# Designing a nanobody against a bacterial DUF2914 domain-containing protein

The target is a bacterial DUF2914 domain-containing protein: MRTYWSASLLVGAAIVFVSATARAQDPTQAGTAKAAATVEVSVGTAVADHAITGAAESFPKGTAKLFCLSKVTDAADTEIEHVWYKGDAEQGRVKLKVGGSPWRTYSSKTLGTDASGDWRCDVVQDGKVLQSVKFKVE

The starting nanobody, numbered sequentially along its chain: QVQLQESGGGLVQAGGSLRLSCAASAALSRFFAVGWYRQAPGKERAAAAAAWIDGETYAADSVKGRFTISRDNAKNTVYLQMNSLKPEDTAVYYCAAHDLPDPRYEYWGQGTQVTVSS

Folding the sequences together gives this model.
């Protein structure tokens, strides 16, 4: 019985829902309501010994590089994307393999001199946004 | 330019143990993640175990409780301790690492054969 958890604990409000336990479904349908992939995602200033560091919702003007780290559950042997947006404008898209469950992976974004504004990192699978983390550069 | 070199594979009876070693040509702190993948006859290569830079680990359900991944940073070596081996564990085992500067880059060893006889 692994469908009753909400494990979203990341700053940036990663929301995790695990499907309810269903009993007495036919054997081929047991677990057929496969829990949607769940994602915890955050943005910070480095990836080091403690994985992501400097996680925040706002970063100072002049920050050179940011990292979007995701922990993905129930999506083994699939692929996700990290899509970086400034406002509505896509700034980068990175394909990342998911080798197991749970699985951690990340991307980075080098910021230019005019990077002030509202940003987000979307975690996308099959064209669907599974989770986002919003932040500001100011 | 990073090289990974596996050793420790071989033939073992069911219920036995093996320890695989993966020597890296760079410090392990260069990698966001290290892991062991395996490819059994007629199957796709799949992750058996992984360890992230912050010390979290993963083990596939089929090997959980029997396989343990670990590191020796001083020797730049990643280990896979495999206990209570089953014939189903027969596979080529590959060491892999994801680069910290750019996680899209993967490094792979050449593989080492593990054969578990019944």
């Amino acid at each position: 019985m692994r469908t009753y958890w909400s494990a979203s604990l990341l700053v940036g409000a990663a929301i995790v829902f695990v499907s309810a336990t269903a009993r007495a479904q036919d054997p081929t349908q047991a677990g057929t309501a496969k829990a949607a992939a769940t994602v915890e995602v955050s943005v910070g200033t480095a990836v080091a010994d403690h994985a992501i560091t400097g996680a925040a919702e706002s970063f100072p003007k002049g920050t050179a590089k940011l990292f979007c780290l995701s922990k993905v559950t129930d999506a083994a042997d699939t692929e996700i994307e990290h899509v970086w947006y400034k406002g509505d404008a896509e700034q980068g898209r990175v394909k990342l393999k998911v080798g197991g469950s749970p699985w951690r992976t990340y991307s980075s974004k080098t910021l230019g001199t005019d990077a002030s504004g509202d940003w987000r990192c979307d975690v996308v699978q099959d064209g669907k946004v599974l989770q986002s983390v919003k932040f500001k550069v100011e | 330019q990073v090289q990974l070199q596996e050793s420790g594979g071989g033939l073992v009876q069911a219920g036995g143990s093996l320890r695989l070693s993966c020597a890296a040509s760079a410090a392990l702190s260069r990698f966001f993640a290290v892991g062991w993948y395996r490819q059994a006859p007629g199957k796709e290569r799949a992750a058996a175990a992984a360890a992230w830079i912050d010390g979290e680990t993963y083990a596939a359900d089929s090997v959980k409780g029997r396989f343990t991944i670990s590191r020796d940073n001083a020797k730049n070596t990643v280990y896979l301790q495999m206990n209570s081996l089953k014939p189903e564990d027969t596979a080529v085992y590959y060491c892999a690492a994801h680069d910290l500067p750019d996680p899209r880059y993967e490094y792979w060893g050449q593989g080492t054969q593990v054969t578990v006889s019944s």

All structures and binding outcomes here are computed by a model, and none is measured in the lab.

## 1. What do E56D and P103Y do?

The binder's E56, in CDR2, forms salt bridges with target K71 and R104, while its CDR3 residue P103 rests on target Y106. Together, the substitutions are predicted to weaken binding greatly. The model cannot place the variant reliably, so neither the shorter acid nor the larger ring can be singled out.

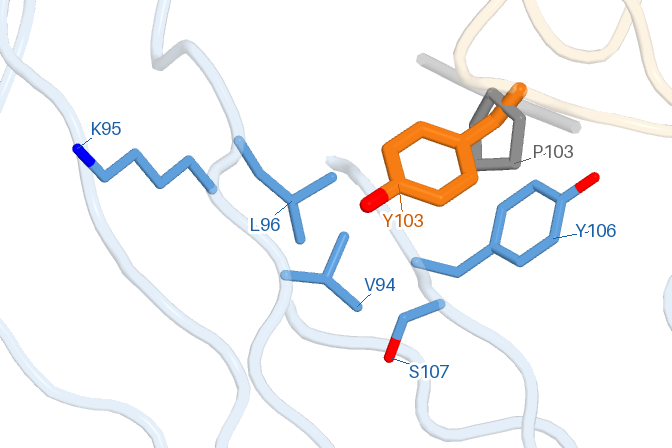
P103Y is overlaid on the earlier pose near target L96 and Y106, with the old side chain gray, the new one orange and target residues blue. Throughout, dashed lines are the polar contacts of just the one model drawn; only those that persist from model to model count as bonds in the text.

## 2. How do A50M, Y58V and P103F fare?

In CDR2, A50 and Y58 both touch target W103, and Y58 also covers target G100 and S101. The binder's P103 meets target Y106. This variant ranks far worse, with no dependable pose. Methionine may crowd the target's tryptophan, or valine may leave it uncovered.

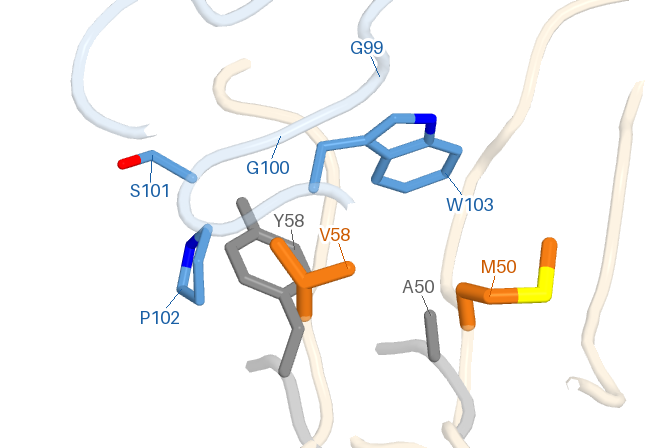
Y58V and A50M are shown with target G99 through W103.

## 3. What about F32Q, Y58W and R104W?

F32, in CDR1, nestles among target V47, L69, R104, T105 and Y106. Y58 lies against target G100, S101 and W103, and the binder's own R104, in CDR3, touches target V94. A much weaker binder is expected, and its placement is uncertain. Putting polar glutamine into F32's largely hydrophobic niche is one plausible cause.

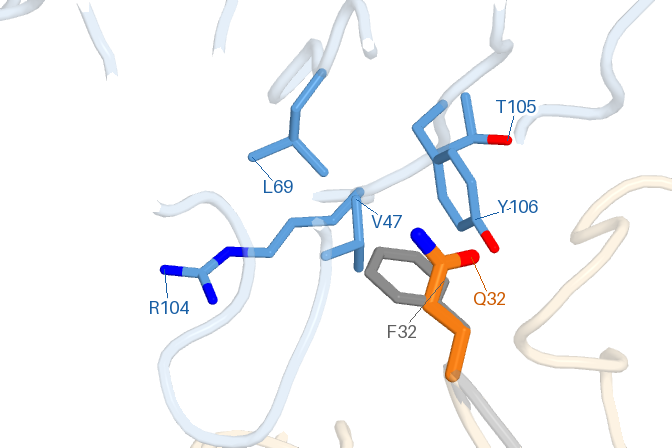
F32Q is overlaid on the earlier pose among target V47, L69 and Y106.

## 4. Do A50V and P103M change anything?

The binder's A50 touches target W103, and its P103 touches target Y106. The variant ranks about the same, so the starting design stays. Both new side chains keep those partners, although the pose shifts and E56 loses its two salt bridges. These positions seem to tolerate some extra hydrophobic bulk.

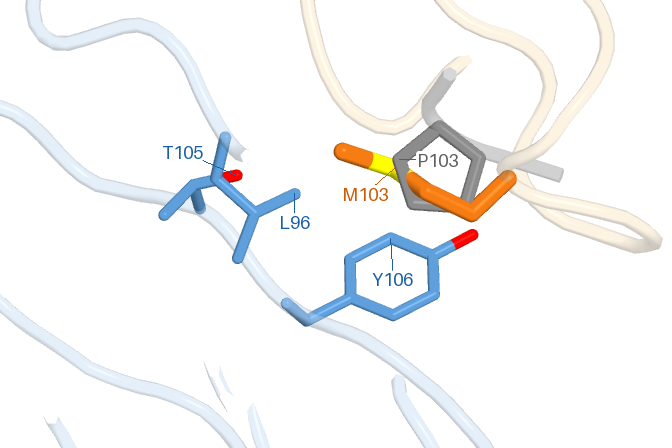
P103M is shown beside target L96, T105 and Y106.

## 5. Where do L100N and R104K lead?

In CDR3, L100 leans on target V47 and hydrogen-bonds through its backbone to target Y106, while the binder's R104 meets target V94. Predicted binding weakens sharply, and no trustworthy pose emerges. Asparagine may be a poor neighbor for valine, but the lysine could also be responsible.

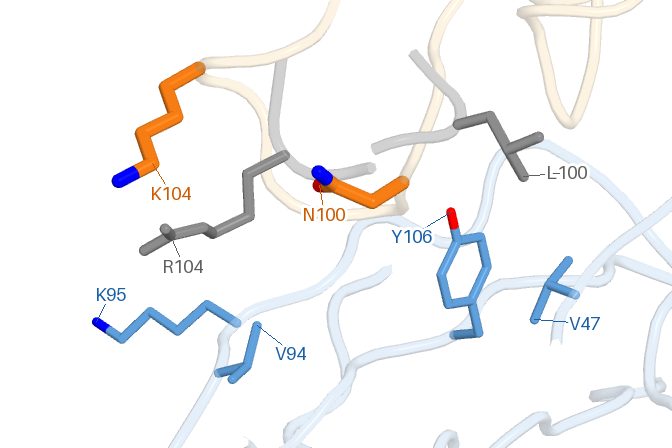
L100N and R104K are overlaid on the earlier pose near target V47, V94 and Y106.

## 6. What happens with W52Q and Y58H?

W52, in CDR2, lies against target W103 and R104 and hydrogen-bonds to the latter's backbone. Y58 also touches target W103. The pair ranks worse, without a reliable pose. Smaller, more polar side chains probably cover the target's tryptophan less well.

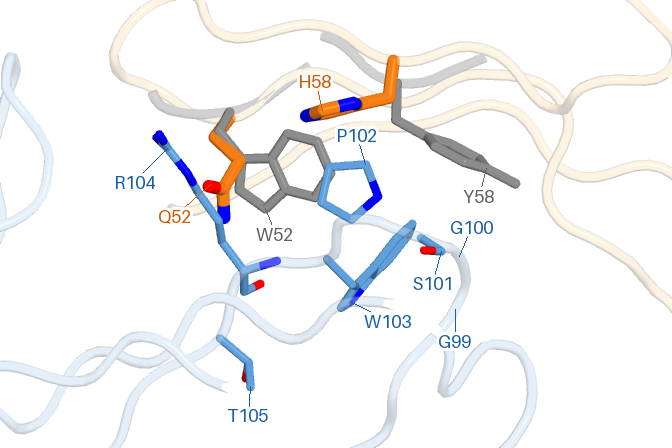
Y58H and W52Q are overlaid on the earlier pose along target G99 through T105.

## 7. What comes of A33R and D99G?

A33, in CDR1, has no consistent target contact, and D99, in CDR3, only grazes target Y106. The substitutions are predicted to strengthen binding, making this the best design so far.

R33 lies against target W103 and hydrogen-bonds to the backbone of target R104, while G99 still just brushes target Y106. The pose shifts, bringing framework Y37 onto target W103 and framework A47 onto target G99. E56 loses its bridge to target K71, and L100 leaves target V47. Arginine's long reach plausibly helps, though glycine's flexibility may contribute.

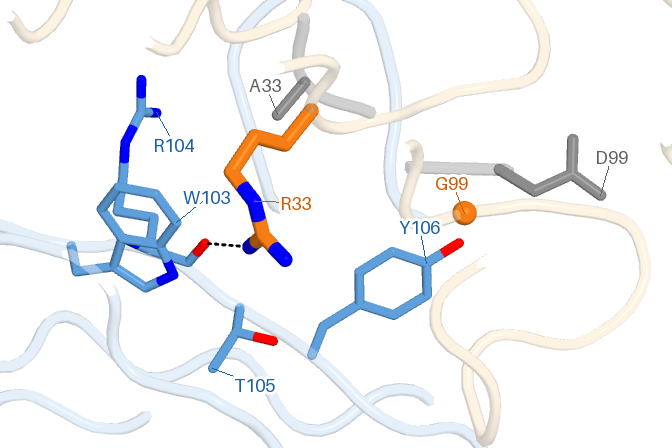
A33R and D99G are shown with target W103 through Y106.

## 8. How does the design take F32R and R104P?

F32 sits among target V47, L69, R104 and Y106, and the binder's R104 still touches target V94. The result ranks far below the best design so far and cannot be placed with confidence. A charge in F32's niche could be costly, as could a proline constraining CDR3.

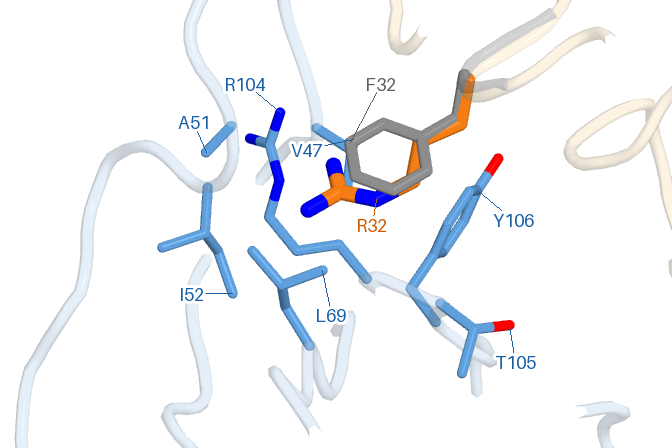
F32R is overlaid on the earlier pose near target V47, L69, R104 and Y106.

## 9. What do L100A, P101T and R104S bring?

Within CDR3, L100 now only skims target Y106, P101 has no regular partner, and R104 touches target V94. This variant is expected to be a stronger binder, and all three substitutions carry forward.

T101 makes a backbone hydrogen bond to target K65, A100 lightly touches target V47, F67 and Y106, and S104 has no steady contact. Replacing proline and trimming two large side chains may let the loop settle more comfortably. The contact with target V94 appears dispensable.

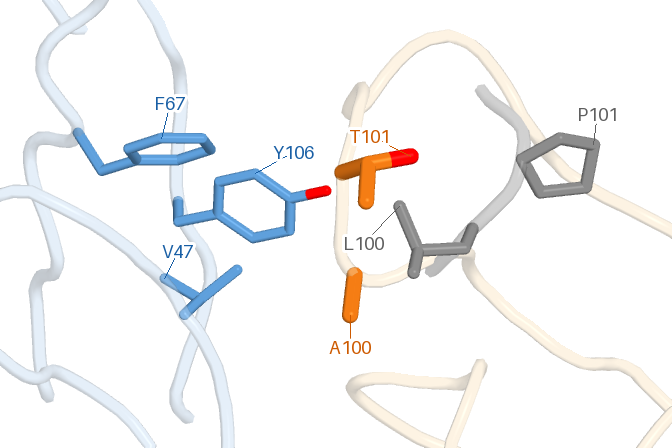
P101T and L100A are shown near target V47, F67 and Y106, with the old binder laid onto the new pose.

## 10. What follows from I53Q, G99Y and D102L?

I53, in CDR2, touches target A48, while CDR3 residues G99 and D102 each make a backbone hydrogen bond to target Y106. The combination is predicted to weaken binding substantially.

Q53 gains a hydrogen bond to the backbone of target D49, and L102 meets target K65. However, both bonds to target Y106 disappear, and the binder's P103 loses target Y106 and S107. Bulk in place of glycine may push the loop off this strand.

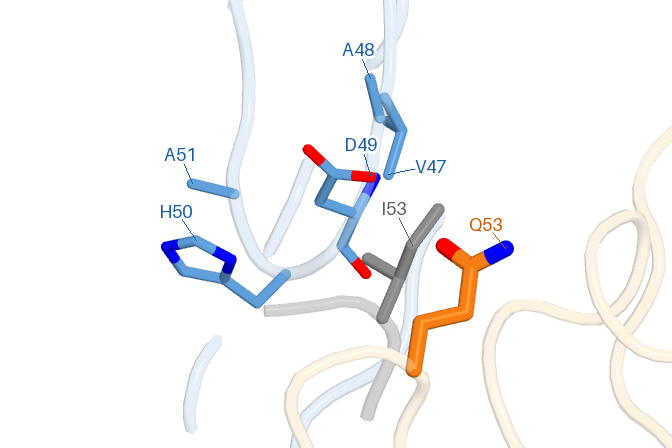
I53Q is shown beside target V47 through A51.

## 11. How do E56D, A100L and Y105K compare?

E56 packs against target R104 and forms a salt bridge with it, A100 grazes target V47, F67 and Y106, and CDR3's Y105 has no stable contact. The variant ranks worse.

D56 keeps the bridge but not the packing, L100 reaches target V47, and K105 finds no partner. T101 loses its bond to target K65. The larger leucine may displace the loop, though the other substitutions could matter too.

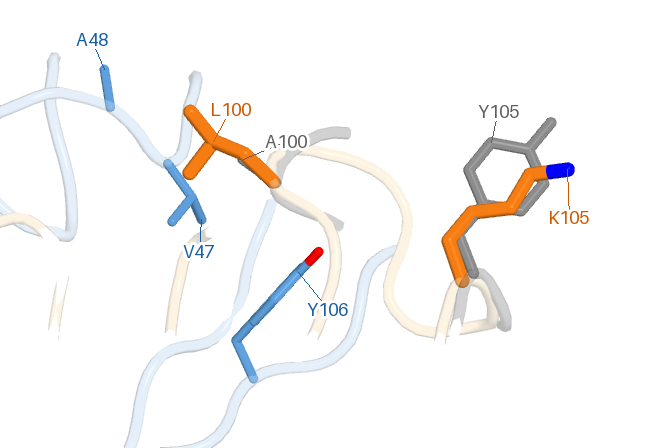
A100L and Y105K are shown with target V47, A48 and Y106.

## 12. What is the effect of W52V and P103V?

W52 holds target W103 and R104, and the binder's P103 rests on target Y106 and S107. The expected result is a far weaker binder, with no convincing pose. Since methionine was tolerated at binder position 103, suspicion falls more on W52V, which removes both an aromatic surface and a hydrogen-bond donor.

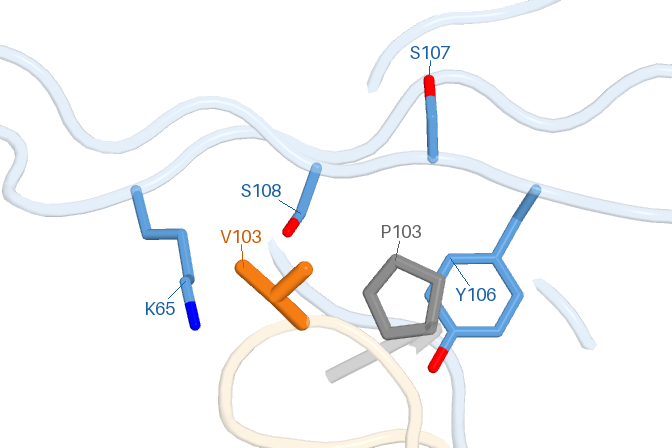
P103V is overlaid on the earlier pose near target K65, Y106 and S107.

## 13. What do H98F and P103E do together?

H98, in CDR3, lacks a steady contact, while P103 lies on target Y106 and S107. The pair ranks better and becomes the best design so far.

F98 packs against target L96 and Y106, whereas E103 only brushes target Y106 and S108. D102's backbone hydrogen bond moves from target Y106 to S108, and T101 loses its bond to target K65. Phenylalanine's fit against two hydrophobic side chains is a likely benefit, although it is not tested alone.

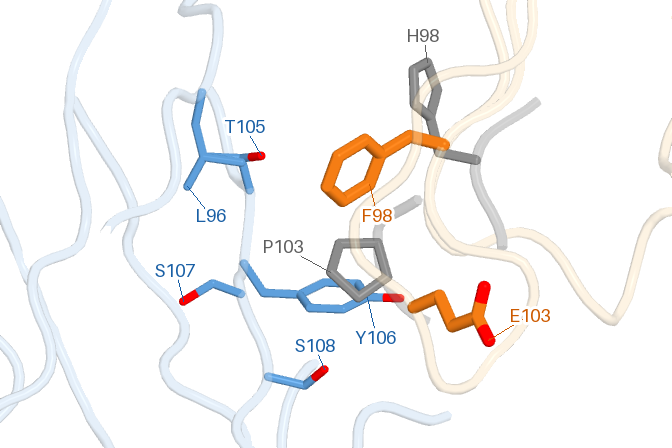
P103E and H98F are shown near target L96, Y106 and S108.

## 14. How do F32I and R33H fare?

F32 contacts target V47, A51, L69, R104 and Y106, while R33 engages target W103 and the backbone of target R104. Predicted binding drops steeply, leaving the pose uncertain. Isoleucine may not fill the space of a flat ring, and histidine may fall short of the target backbone.

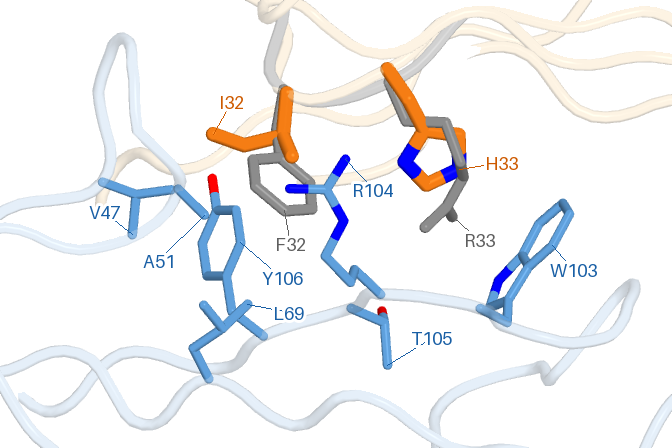
F32I and R33H are overlaid on the earlier pose near target V47, L69, W103 and R104.

## 15. What happens with W52L and Y58N?

W52 and Y58 both contact target W103, with W52 also holding target R104 and Y58 covering target G100. This design ranks much worse and has no reliable placement. Leucine is hydrophobic but cannot reproduce tryptophan's hydrogen bond, and losing both rings probably strips away important packing.

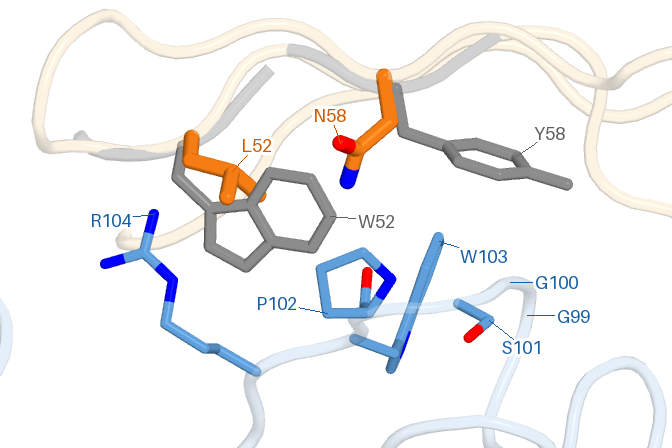
Y58N and W52L are overlaid on the earlier pose along target G99 through R104.

## 16. Where do W52E and E56Y lead?

Both old residues grip target R104, W52 through packing and a backbone hydrogen bond, E56 through packing and a salt bridge. The substitutions are predicted to weaken binding severely, and the model settles on no pose. An acid and an aromatic ring remain, but apparently cannot trade places.

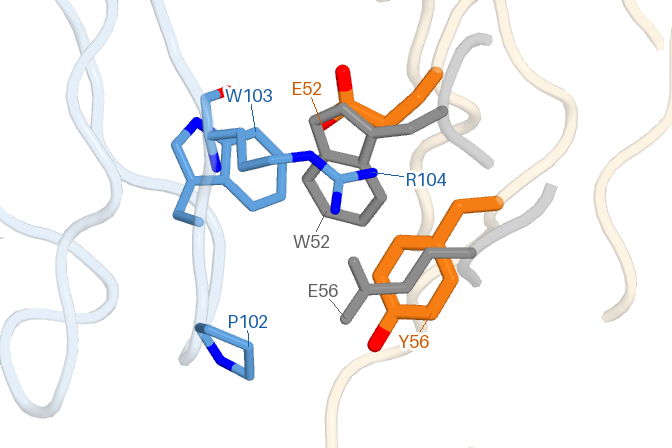
W52E and E56Y are shown with target P102, W103 and R104.

## What this target wants

The best design overall comes from trial 13 and carries A33R, H98F, D99G, L100A, P101T, P103E and R104S. It ranks far better than the start, with a confidently predicted interface.

Its sequence is: QVQLQESGGGLVQAGGSLRLSCAASAALSRFFRVGWYRQAPGKERAAAAAAWIDGETYAADSVKGRFTISRDNAKNTVYLQMNSLKPEDTAVYYCAAFGATDESYEYWGQGTQVTVSS

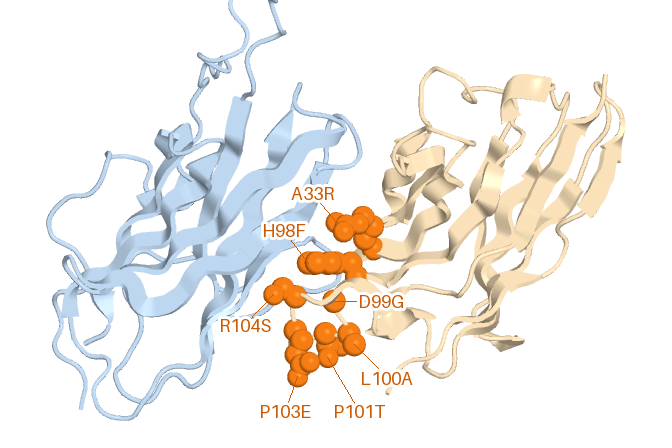
The final complex shows the target in pale blue and the binder in pale orange, with side chains that differ from the start as orange spheres.

The predictions favor surrounding target W103 with the binder's R33, Y37, W52 and Y58, alongside the small A47 and A50. Target R104 takes backbone hydrogen bonds from R33 and W52 and salt bridges from the acidic D54 and E56. Two phenylalanines flank target Y106, with F32 also reaching target V47 and L69, and F98 reaching target L96.

In CDR3, the favored designs have small residues at 99, 100 and 104, and the backbones of T101 and D102 hydrogen-bond to target Y106 and S108.

The predictions argue against replacing the binder's F32, W52 or Y58, or adding bulk at its positions 99 and 100. Every variant that does so ranks worse, although each carries other substitutions, so the evidence for any single position is indirect.